Antibody Fv variants against a bacterial S-adenosylmethionine tRNA ribosyltransferase

The site on this bacterial S-adenosylmethionine tRNA ribosyltransferase posed a problem of mixed chemistry. Arginines and glutamates lay among glycines, alanines and prolines, so a binder had to accommodate both signs of charge while packing against few large nonpolar side chains. All structures and effects on binding were computed, not measured.

Target sequence: MAESIRRLATQRGAEKSICPSEVARELGGESWRGLMRPVRDTAMELARQGEIEVLRKGKPVEPGEVRGVIRLRIAAR

Starting Fv: VH: QVQLVQSGAEVKKPGASVKVSCKAFGYTSDSDYIHWVRQAPGQGLEWVGWIKPYSGRANYAQKFQGRVTMTRDTSISTAYMELSRLRSDDTAVYYCARAVSDSPDKVIWGQGTMVTVSS VL: DIQMTQSPSSVSASVGDRVTIACRASESIIILLNWYQQRPGKAPQLLIYAASKLGSGVPSRFSGSGSGTDFTLTINSLQPEDFATYYCQQFRGATDTFGGGTKLEIK

Predicted structure:
């Protein structure tokens, strides 16, 4: 799961972002909705480690209990 | 334009600690990464760690784990690196660098702080 | 921590030459690699980010390539101001690592 997030975010580039559902659909196909929470949780851990950023309305936010729609982006370190 | 200004040179004895500051002037983002990188005389660059100013979350190179602490004071736009139990091979120029989260093509460097550890 | 091996450690070249510098990661870093230039007595400056993209204000004679574990910095038509030390830096995972550096000297 973490590798899929890294790969898709890296392919999209640091200037753009991905939706968590893109990761869920790649891994789960038609059962993707059940993967949304695991994908969000994995994304938060990657963001805590500085590998990606979690975005709300185009702005980076601190990883954690983030409500609403998020997007994911490779971290420019 | 963002500019990073570091604290002045320091001379320390073995076993002491040093705390270097890095003050940002100009617009900064809470999502930027502040790196600390050192360079011993005549040697290459060595990454020490990074801190995120907003959260205070930091990660350190394994070599420095347990001896380094990175902090910040957001009210004065200043990051700090403290290195404890100094020894002579900690003698180096210590740089701070700011990776601009919305501009991946830019990294801003401080002027460097010489730390000399001698008996 | 991911180790970065940089080669050669030094190279002598003339103005107008093409120079190639290599960097190898101990495990895949995808394209999460920067190149830095450091002139004597100066702080480093970003040249290349994400393995192949030019840093701000960097001349087009600099280029980067590679993915996974093997990466290359190329300088086409070397200029007098390009005599410096070059470092790769990986930023995959929680920690970063610099390569050992390549000193580029005038022949």
């Amino acid at each position: 799961m973490a590798e899929s997030i890294r790969r898709l975010a890296t392919q999209r580039g640091a200037e753009k972002s991905i939706c968590p559902s893109e990761v869920a659909r790649e891994l789960g196909g038609e059962s993707w909705r059940g993967l949304m929470r695991p994908v969000r949780d994995t994304a938060m851990e990657l963001a805590r480690q500085g590998e990606i950023e979690v975005l709300r309305k185009g702005k980076p936010v601190e990883p954690g209990e983030v409500r609403g729609v998020i997007r994911l982006r490779i971290a420019a370190r | 334009q963002v500019q990073l200004v570091q604290s002045g040179a320091e001379v320390k004895k073995p076993g002491a600690s040093v705390k270097v500051s890095c003050k940002a002037f100009g617009y900064t983002s809470d999502s930027d990464y502040i790196h600390w990188v050192r360079q011993a005389p005549g040697q290459g660059l060595e990454w020490v760690g990074w801190i995120k100013p907003y959260s205070g979350r930091a990660n350190y190179a394994q070599k420095f784990q347990g001896r380094v602490t990175m902090t910040r004071d957001t009210s004065i736009s200043t990051a700090y690196m403290e290195l404890s139990r100094l020894r002579s091979d900690d003698t180096a120029v210590y740089y701070c660098a700011r990776a601009v989260s919305d501009s991946p093509d830019k990294v801003i460097w401080g002027q460097g702080t010489m730390v000399t550890v001698s008996s | 921590d991911i180790q970065m091996t940089q080669s050669p450690s030094s190279v002598s070249a003339s103005v107008g030459d093409r120079v190639t510098i290599a960097c190898r990661a101990s495990e895949s870093i995808i394209i999460l690699l920067n190149w830095y230039q450091q002139r004597p007595g100066k702080a480093p400056q970003l040249l290349i980010y994400a393995a192949s993209k030019l840093g701000s204000g960097v001349p087009s004679r600099f280029s980067g390539s590679g993915s996974g574990t093997d990466f290359t910095l190329t300088i086409n038509s070397l200029q007098p101001e390009d005599f410096a030390t070059y470092y790769c830096q990986q930023f995959r995972g929680a920690t970063d690592t610099f390569g050992g550096g390549t000193k580029l000297e005038i022949k």

The prefixes H: and L: mark the binder's heavy and light chains, each numbered sequentially, and unprefixed residues belong to the target. Each variant was compared with its parent, the best design up to that point.

In the starting model, the target's terminal residue, R77, lay against H:Y33, H:H35, H:A99 and L:F91 and formed a salt bridge with L:D96. CDR-H2 met R48, Q49, G50 and E62, while CDR-L1 rested on R6, T10 and I74.

What H:H35D+H:S55Y did was reduce predicted binding. In the parent, H:H35 in CDR-H1 packed against R77, and H:S55 in CDR-H2 hydrogen-bonded to E62. Aspartate offered a complementary charge but removed the ring beside R77, and tyrosine may have been too bulky to replace serine. The variant could not be placed reliably, so both explanations remained inferences.

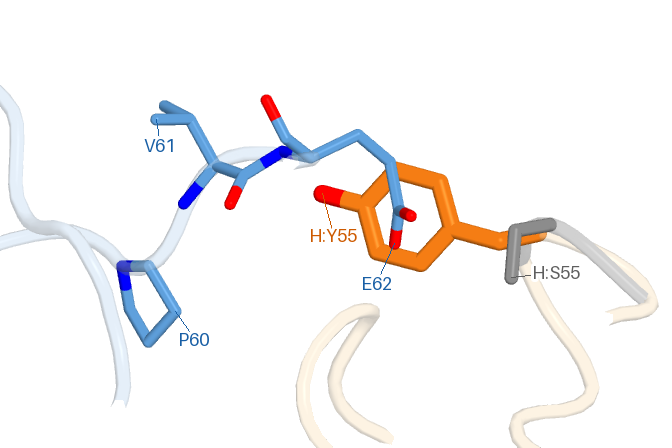
H:S55Y is overlaid on the parent's pose near P60, V61 and E62, with the old side chain gray, the new one orange and target residues blue. Here and below, any dashes link polar atoms that lie close in one sampled model; the text goes by what most predictions agree on, which may be fewer bonds.

H:R57K+L:F91G gave a worse predicted binder. H:R57 in CDR-H2 had rested against R48, and L:F91 in CDR-L3 had held R77 through packing and a backbone hydrogen bond. No dependable model emerged. Lysine kept the positive charge, whereas glycine removed a side chain and may have loosened the loop, but their effects were not separated.

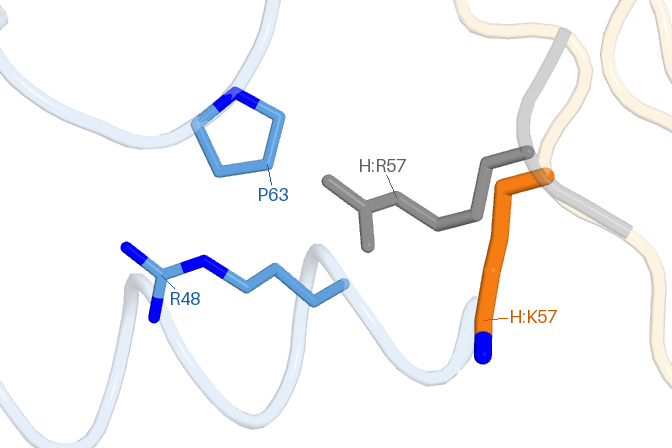
H:R57K is shown with R48 and P63.

The modelled grip of H:Y54D+L:F91M on the target loosened. Its geometry was uncertain, but the CDR-H2 tyrosine had lain against E62, where an aspartate would risk charge repulsion. Methionine also replaced the rigid ring beside R77 with a flexible chain.

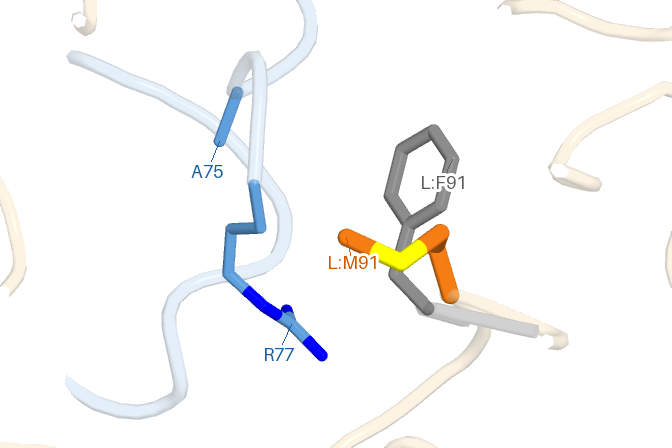
L:F91M is overlaid on the parent's pose beside A75 and R77.

Variant H:S31K had a predicted affinity similar to the parent's. This CDR-H1 position kept its packing on P60, but lysine brought a positive charge near R73. Elsewhere, H:Y33 gained contact with A75, H:D102 with R73, and the H:S101 backbone with that of A76. These gains may have offset the repulsion, and the starting design remained the parent.

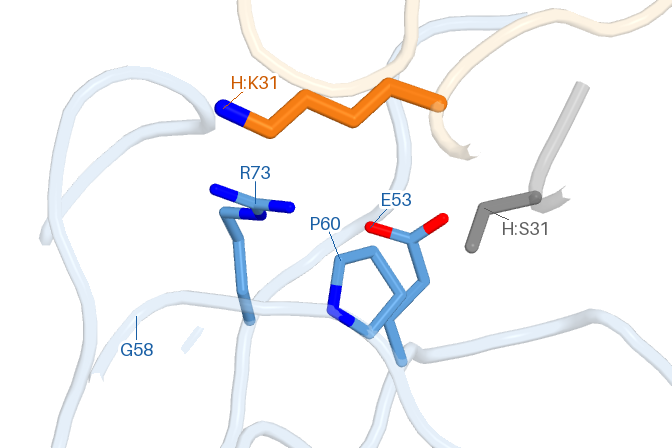
H:S31K is shown with E53, G58, P60 and R73.

The expected effect of H:Y33F+L:F91T was stronger binding. Without its hydroxyl, the CDR-H1 ring still lay against G50 and R77 and also reached A75, a nonpolar neighbor suited to phenylalanine. L:T91 preserved both the packing and the backbone hydrogen bond to R77, so neither required an aromatic ring. The gain could not be assigned to either mutation alone, and both were carried forward.

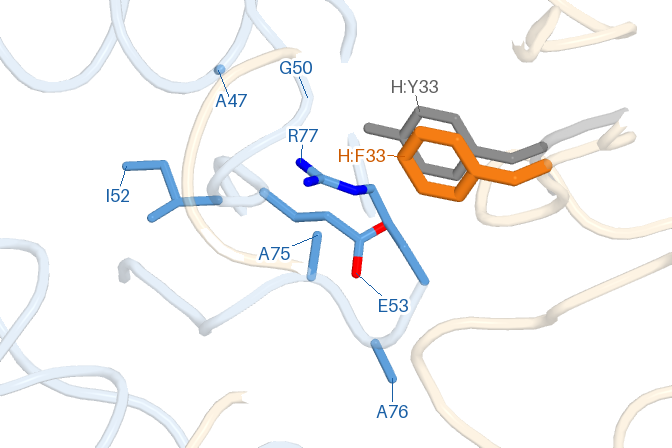
H:Y33F is shown with target residues including G50, A75 and R77.

In short, H:H35F+L:A94T was predicted to bind far worse. H:H35 had contacted R77, and L:A94 in CDR-L3 had contacted Q49. Phenylalanine lacks histidine's polar nitrogens, and threonine adds a branch, so lost polarity or crowding was plausible, although no reliable structure was available to show either.

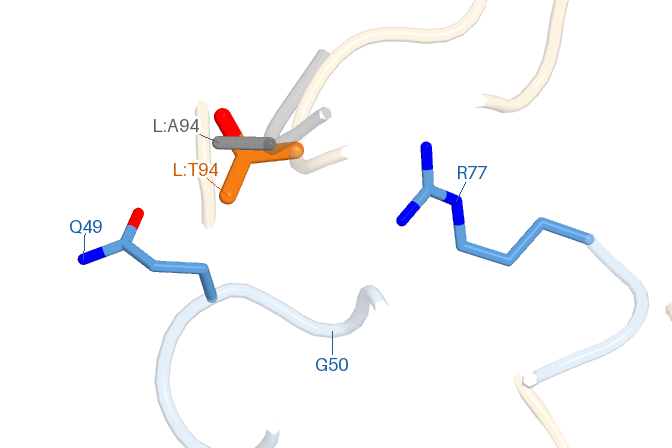
L:A94T is overlaid on the parent's pose near Q49, G50 and R77.

H:W50Y+H:S101M sharply reduced computed binding. H:W50 in CDR-H2 had covered Q49 and G50, while H:S101 in CDR-H3 had hydrogen-bonded to E53 and the A76 backbone. The new arrangement was unresolved, but tyrosine offers a smaller face and methionine has no hydroxyl, so both sets of contacts may have suffered.

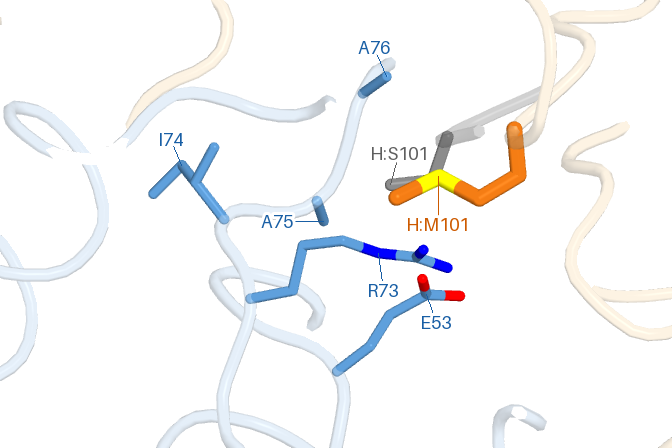
H:S101M is shown with E53 and the stretch from R73 to A76.

H:S101F+L:L32I made a far worse binder in the prediction. It again removed the serine hydroxyl near E53, this time for a bulky ring, and shifted the branch point of a CDR-L1 leucine that lay against T10 and I74. The complex could not be modelled with confidence. The two losses involving H:S101 suggested a need for a small polar residue, though each included a second mutation.

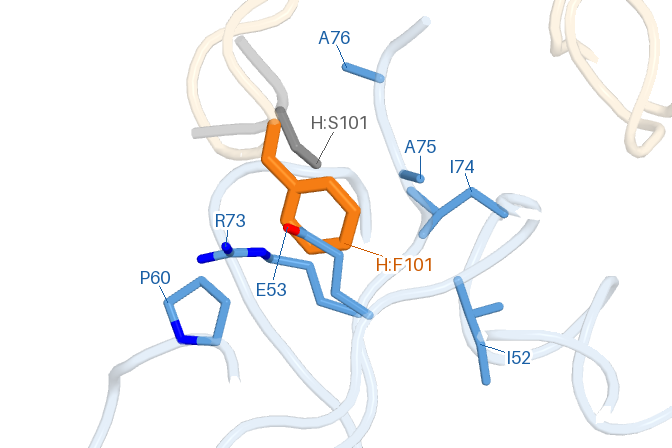
H:S101F is overlaid on the parent's pose among residues including E53, R73 and A76.

The predicted grip of H:F33Y+L:T91M loosened greatly. The variant restored the hydroxyl on the ring that faced G50, A75 and R77, and replaced the threonine beside R77 with methionine. It yielded no trustworthy pose. Methionine at L:91 had now appeared in two poorer variants, although reverting H:F33 could also have contributed here.

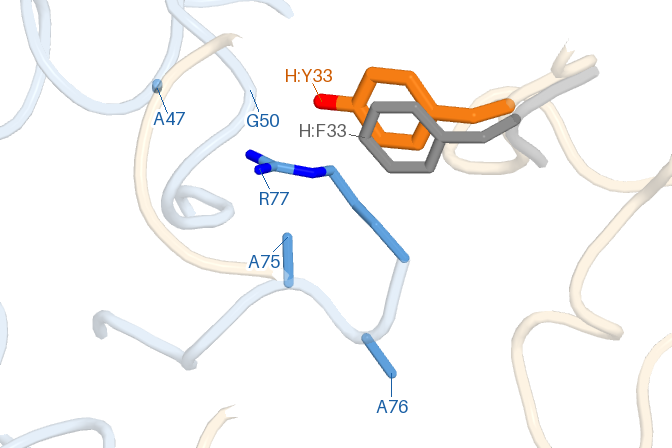
H:F33Y is overlaid on the parent's pose near G50, A75 and R77.

For variant L:I30L, computed affinity was about that of the parent. Leucine in this CDR-L1 position lay against the helical residues R6 and T10 just as isoleucine had, and H:R57 regained contact with R48. Either aliphatic shape apparently served, and the mutation was not retained.

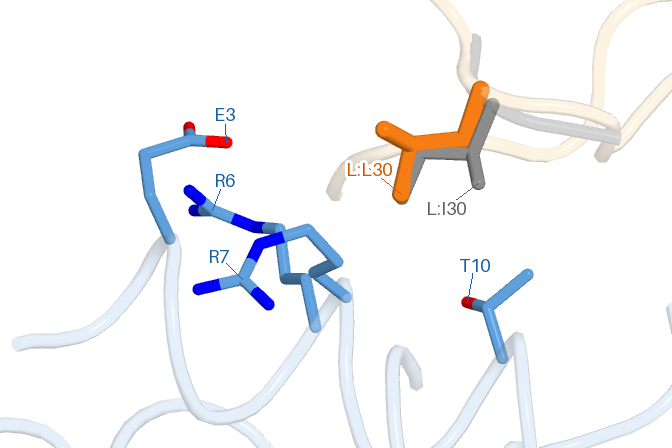
L:I30L is shown with E3, R6, R7 and T10.

The predicted effect of L:K53L+L:A94K was much weaker binding. Leucine could not maintain the salt bridge from L:K53 in CDR-L2 to E15, and a long, charged lysine replaced the small alanine next to Q49. With the variant's placement uncertain, either change could have been responsible.

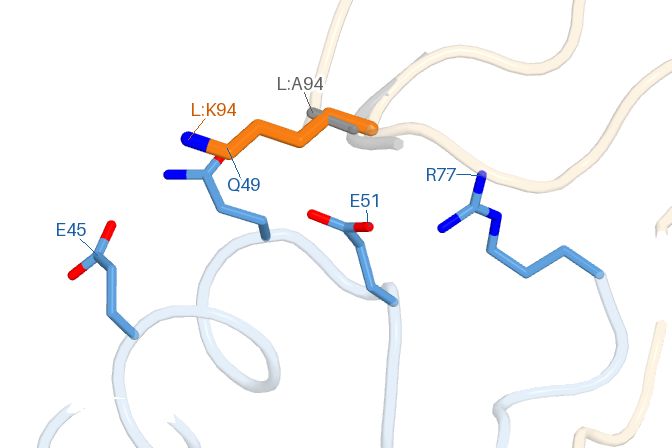
L:A94K is overlaid on the parent's pose near E45, Q49, E51 and R77.

Put briefly, H:K52N+H:P104A was expected to bind far worse. H:K52 in CDR-H2 had only grazed E53, while H:P104 in CDR-H3 had sat against A14 and E15. No firm model resulted. Losing a positive charge near a glutamate, or proline's packing and rigidity, might have accounted for the decline.

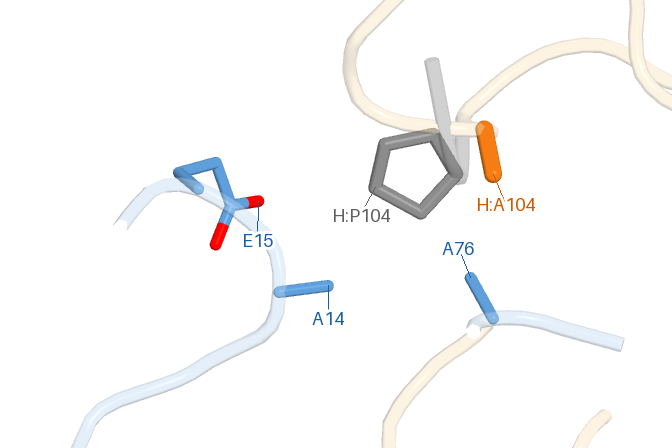
H:P104A is overlaid on the parent's pose beside A14, E15 and A76.

What L:T91L did, on its own, was greatly reduce predicted binding. Threonine had packed against R77 and made a backbone hydrogen bond to it, whereas the leucine variant had no well-defined pose. Size alone was an inadequate explanation, since the larger phenylalanine had made the same contacts in the starting design. The position appeared sensitive to exact shape.

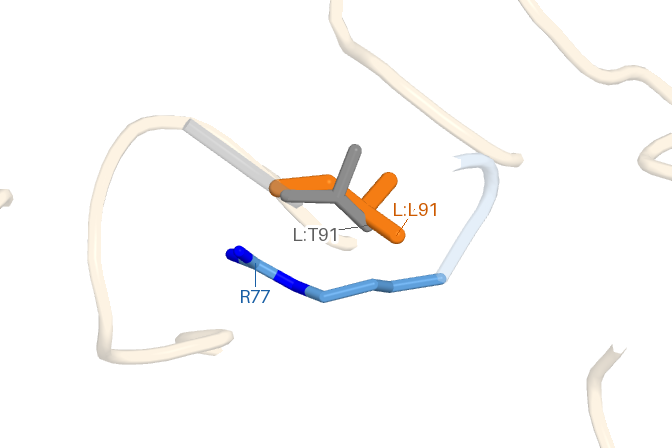
L:T91L is overlaid on the parent's pose next to R77.

H:H35T+L:R92Q was a far worse predicted binder. Threonine removed the histidine ring from beside R77. Glutamine in CDR-L3 gave up a salt bridge to E3 but also removed a like charge near R6. The model was too uncertain to show the balance, but every variant that replaced H:H35 had fared poorly, suggesting that the histidine mattered.

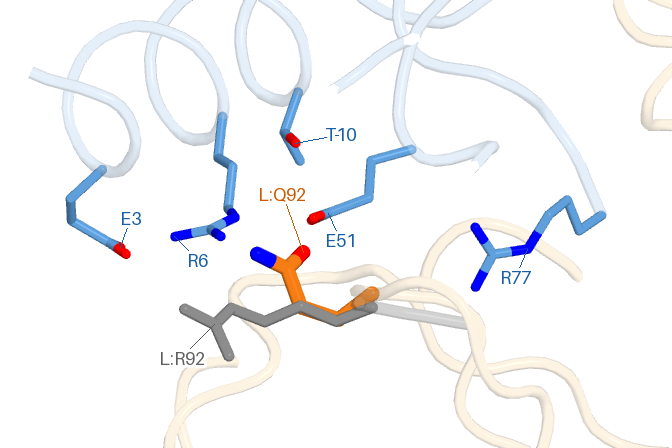
L:R92Q is overlaid on the parent's pose among residues including E3, R6 and T10.

The computed grip of L:K53H loosened drastically. Histidine is shorter than lysine and mostly uncharged at neutral pH, making it a poor salt-bridge partner for E15. Although the variant could not be positioned reliably, this single mutation tied the loss to L:53, probably through that charge pair.

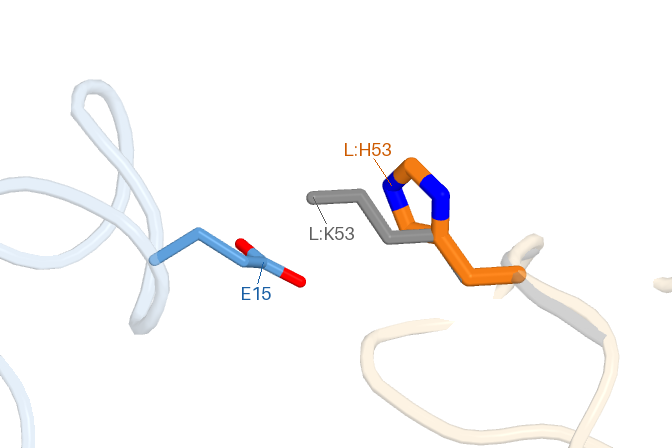
L:K53H is overlaid on the parent's pose beside E15.

Variant L:R92F had a higher predicted affinity than the parent. Phenylalanine lost the salt bridge to E3 but kept the packing against R6 without placing a positive charge beside it. Relief of repulsion, together with a ring suited to lying against arginine, plausibly outweighed the lost bridge. Elsewhere, H:R57 shifted from P63 to R48, L:Y49 gained packing on E15, and L:A94 eased away from Q49. This variant became the parent.

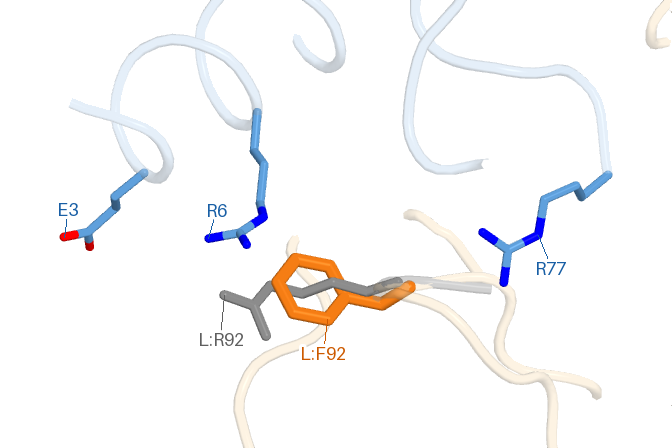
L:R92F is shown with E3, R6 and R77.

The expected effect of H:V100N+L:I31T was much stronger binding. The direct contacts did not explain it: asparagine in CDR-H3 only brushed A76, as valine had, and threonine in CDR-L1 touched T10 less than isoleucine did. Elsewhere, H:S31 gained a hydrogen bond to R73, H:D30 took over its packing on P60, and H:H35 regained packing on R77. Packing of H:Y54 on E62 and of L:Y49 on E15 was lost. The benefit may have come from a resettling of the loops, and both mutations were kept.

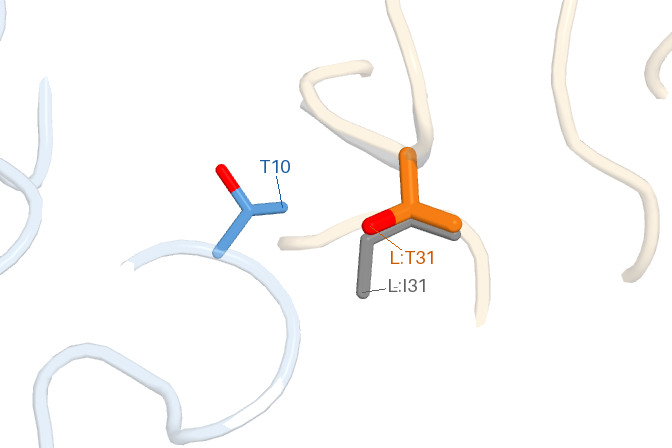
L:I31T is shown with T10.

In short, L:F92D+L:A94H was predicted to bind far worse. Aspartate might have attracted R6, but it removed the ring packed there and risked repelling E3. Histidine added bulk where alanine had lightly touched Q49, E51 and R77. No reliable structure emerged, and the two effects could not be separated.

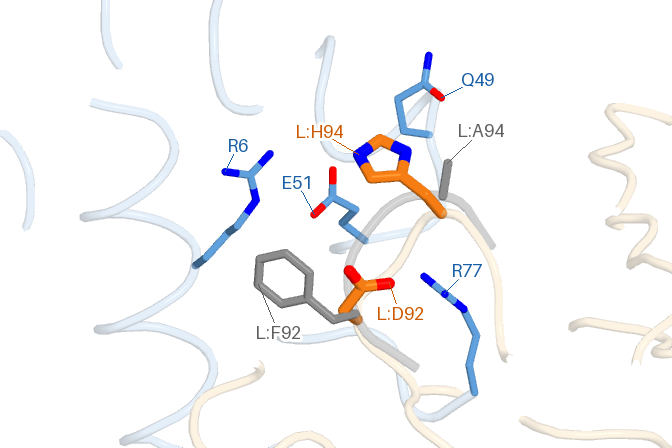
L:F92D and L:A94H are overlaid on the parent's pose near R6, Q49, E51 and R77.

The best design overall carried H:Y33F+H:V100N+L:I31T+L:F91T+L:R92F. It was predicted to bind far better than the starting Fv, and its interface was modelled with confidence.

Final Fv: VH: QVQLVQSGAEVKKPGASVKVSCKAFGYTSDSDFIHWVRQAPGQGLEWVGWIKPYSGRANYAQKFQGRVTMTRDTSISTAYMELSRLRSDDTAVYYCARANSDSPDKVIWGQGTMVTVSS VL: DIQMTQSPSSVSASVGDRVTIACRASESIITLLNWYQQRPGKAPQLLIYAASKLGSGVPSRFSGSGSGTDFTLTINSLQPEDFATYYCQQTFGATDTFGGGTKLEIK

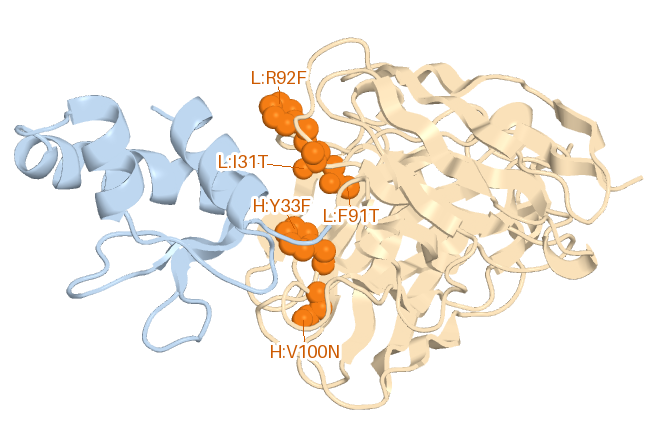
The final complex is shown with the target pale blue, the binder pale orange and side chains that differ from the start as orange spheres.

The predictions favored a binder that enclosed R77 with both chains. H:F33, H:H35, H:A99 and L:T91 supplied packing, the backbones of L:T91, L:G93 and L:T95 supplied hydrogen bonds, and L:D96 supplied the opposite charge. H:H35 also hydrogen-bonded to the R77 backbone. Around this center, they favored lysine at L:53 for E15, an uncharged aromatic ring at L:92 against R6, and either isoleucine or leucine at L:30. The best model also placed the broad ring of H:W50 over Q49 and G50, the small polar H:S101 by E53 and A76, H:D102 opposite R73, and H:P104 against A14 and E15. The polar residues H:N100 and L:T31 were favored as a pair despite little direct contact.

The clearest substitutions to avoid were leucine at L:91 and histidine at L:53, each of which greatly weakened predicted binding by itself. With less certainty, because the mutations came in pairs, the predictions also disfavored replacing H:H35, placing large nonpolar side chains at H:101, enlarging L:A94, and putting aspartate near the target's glutamates at H:54 or L:92.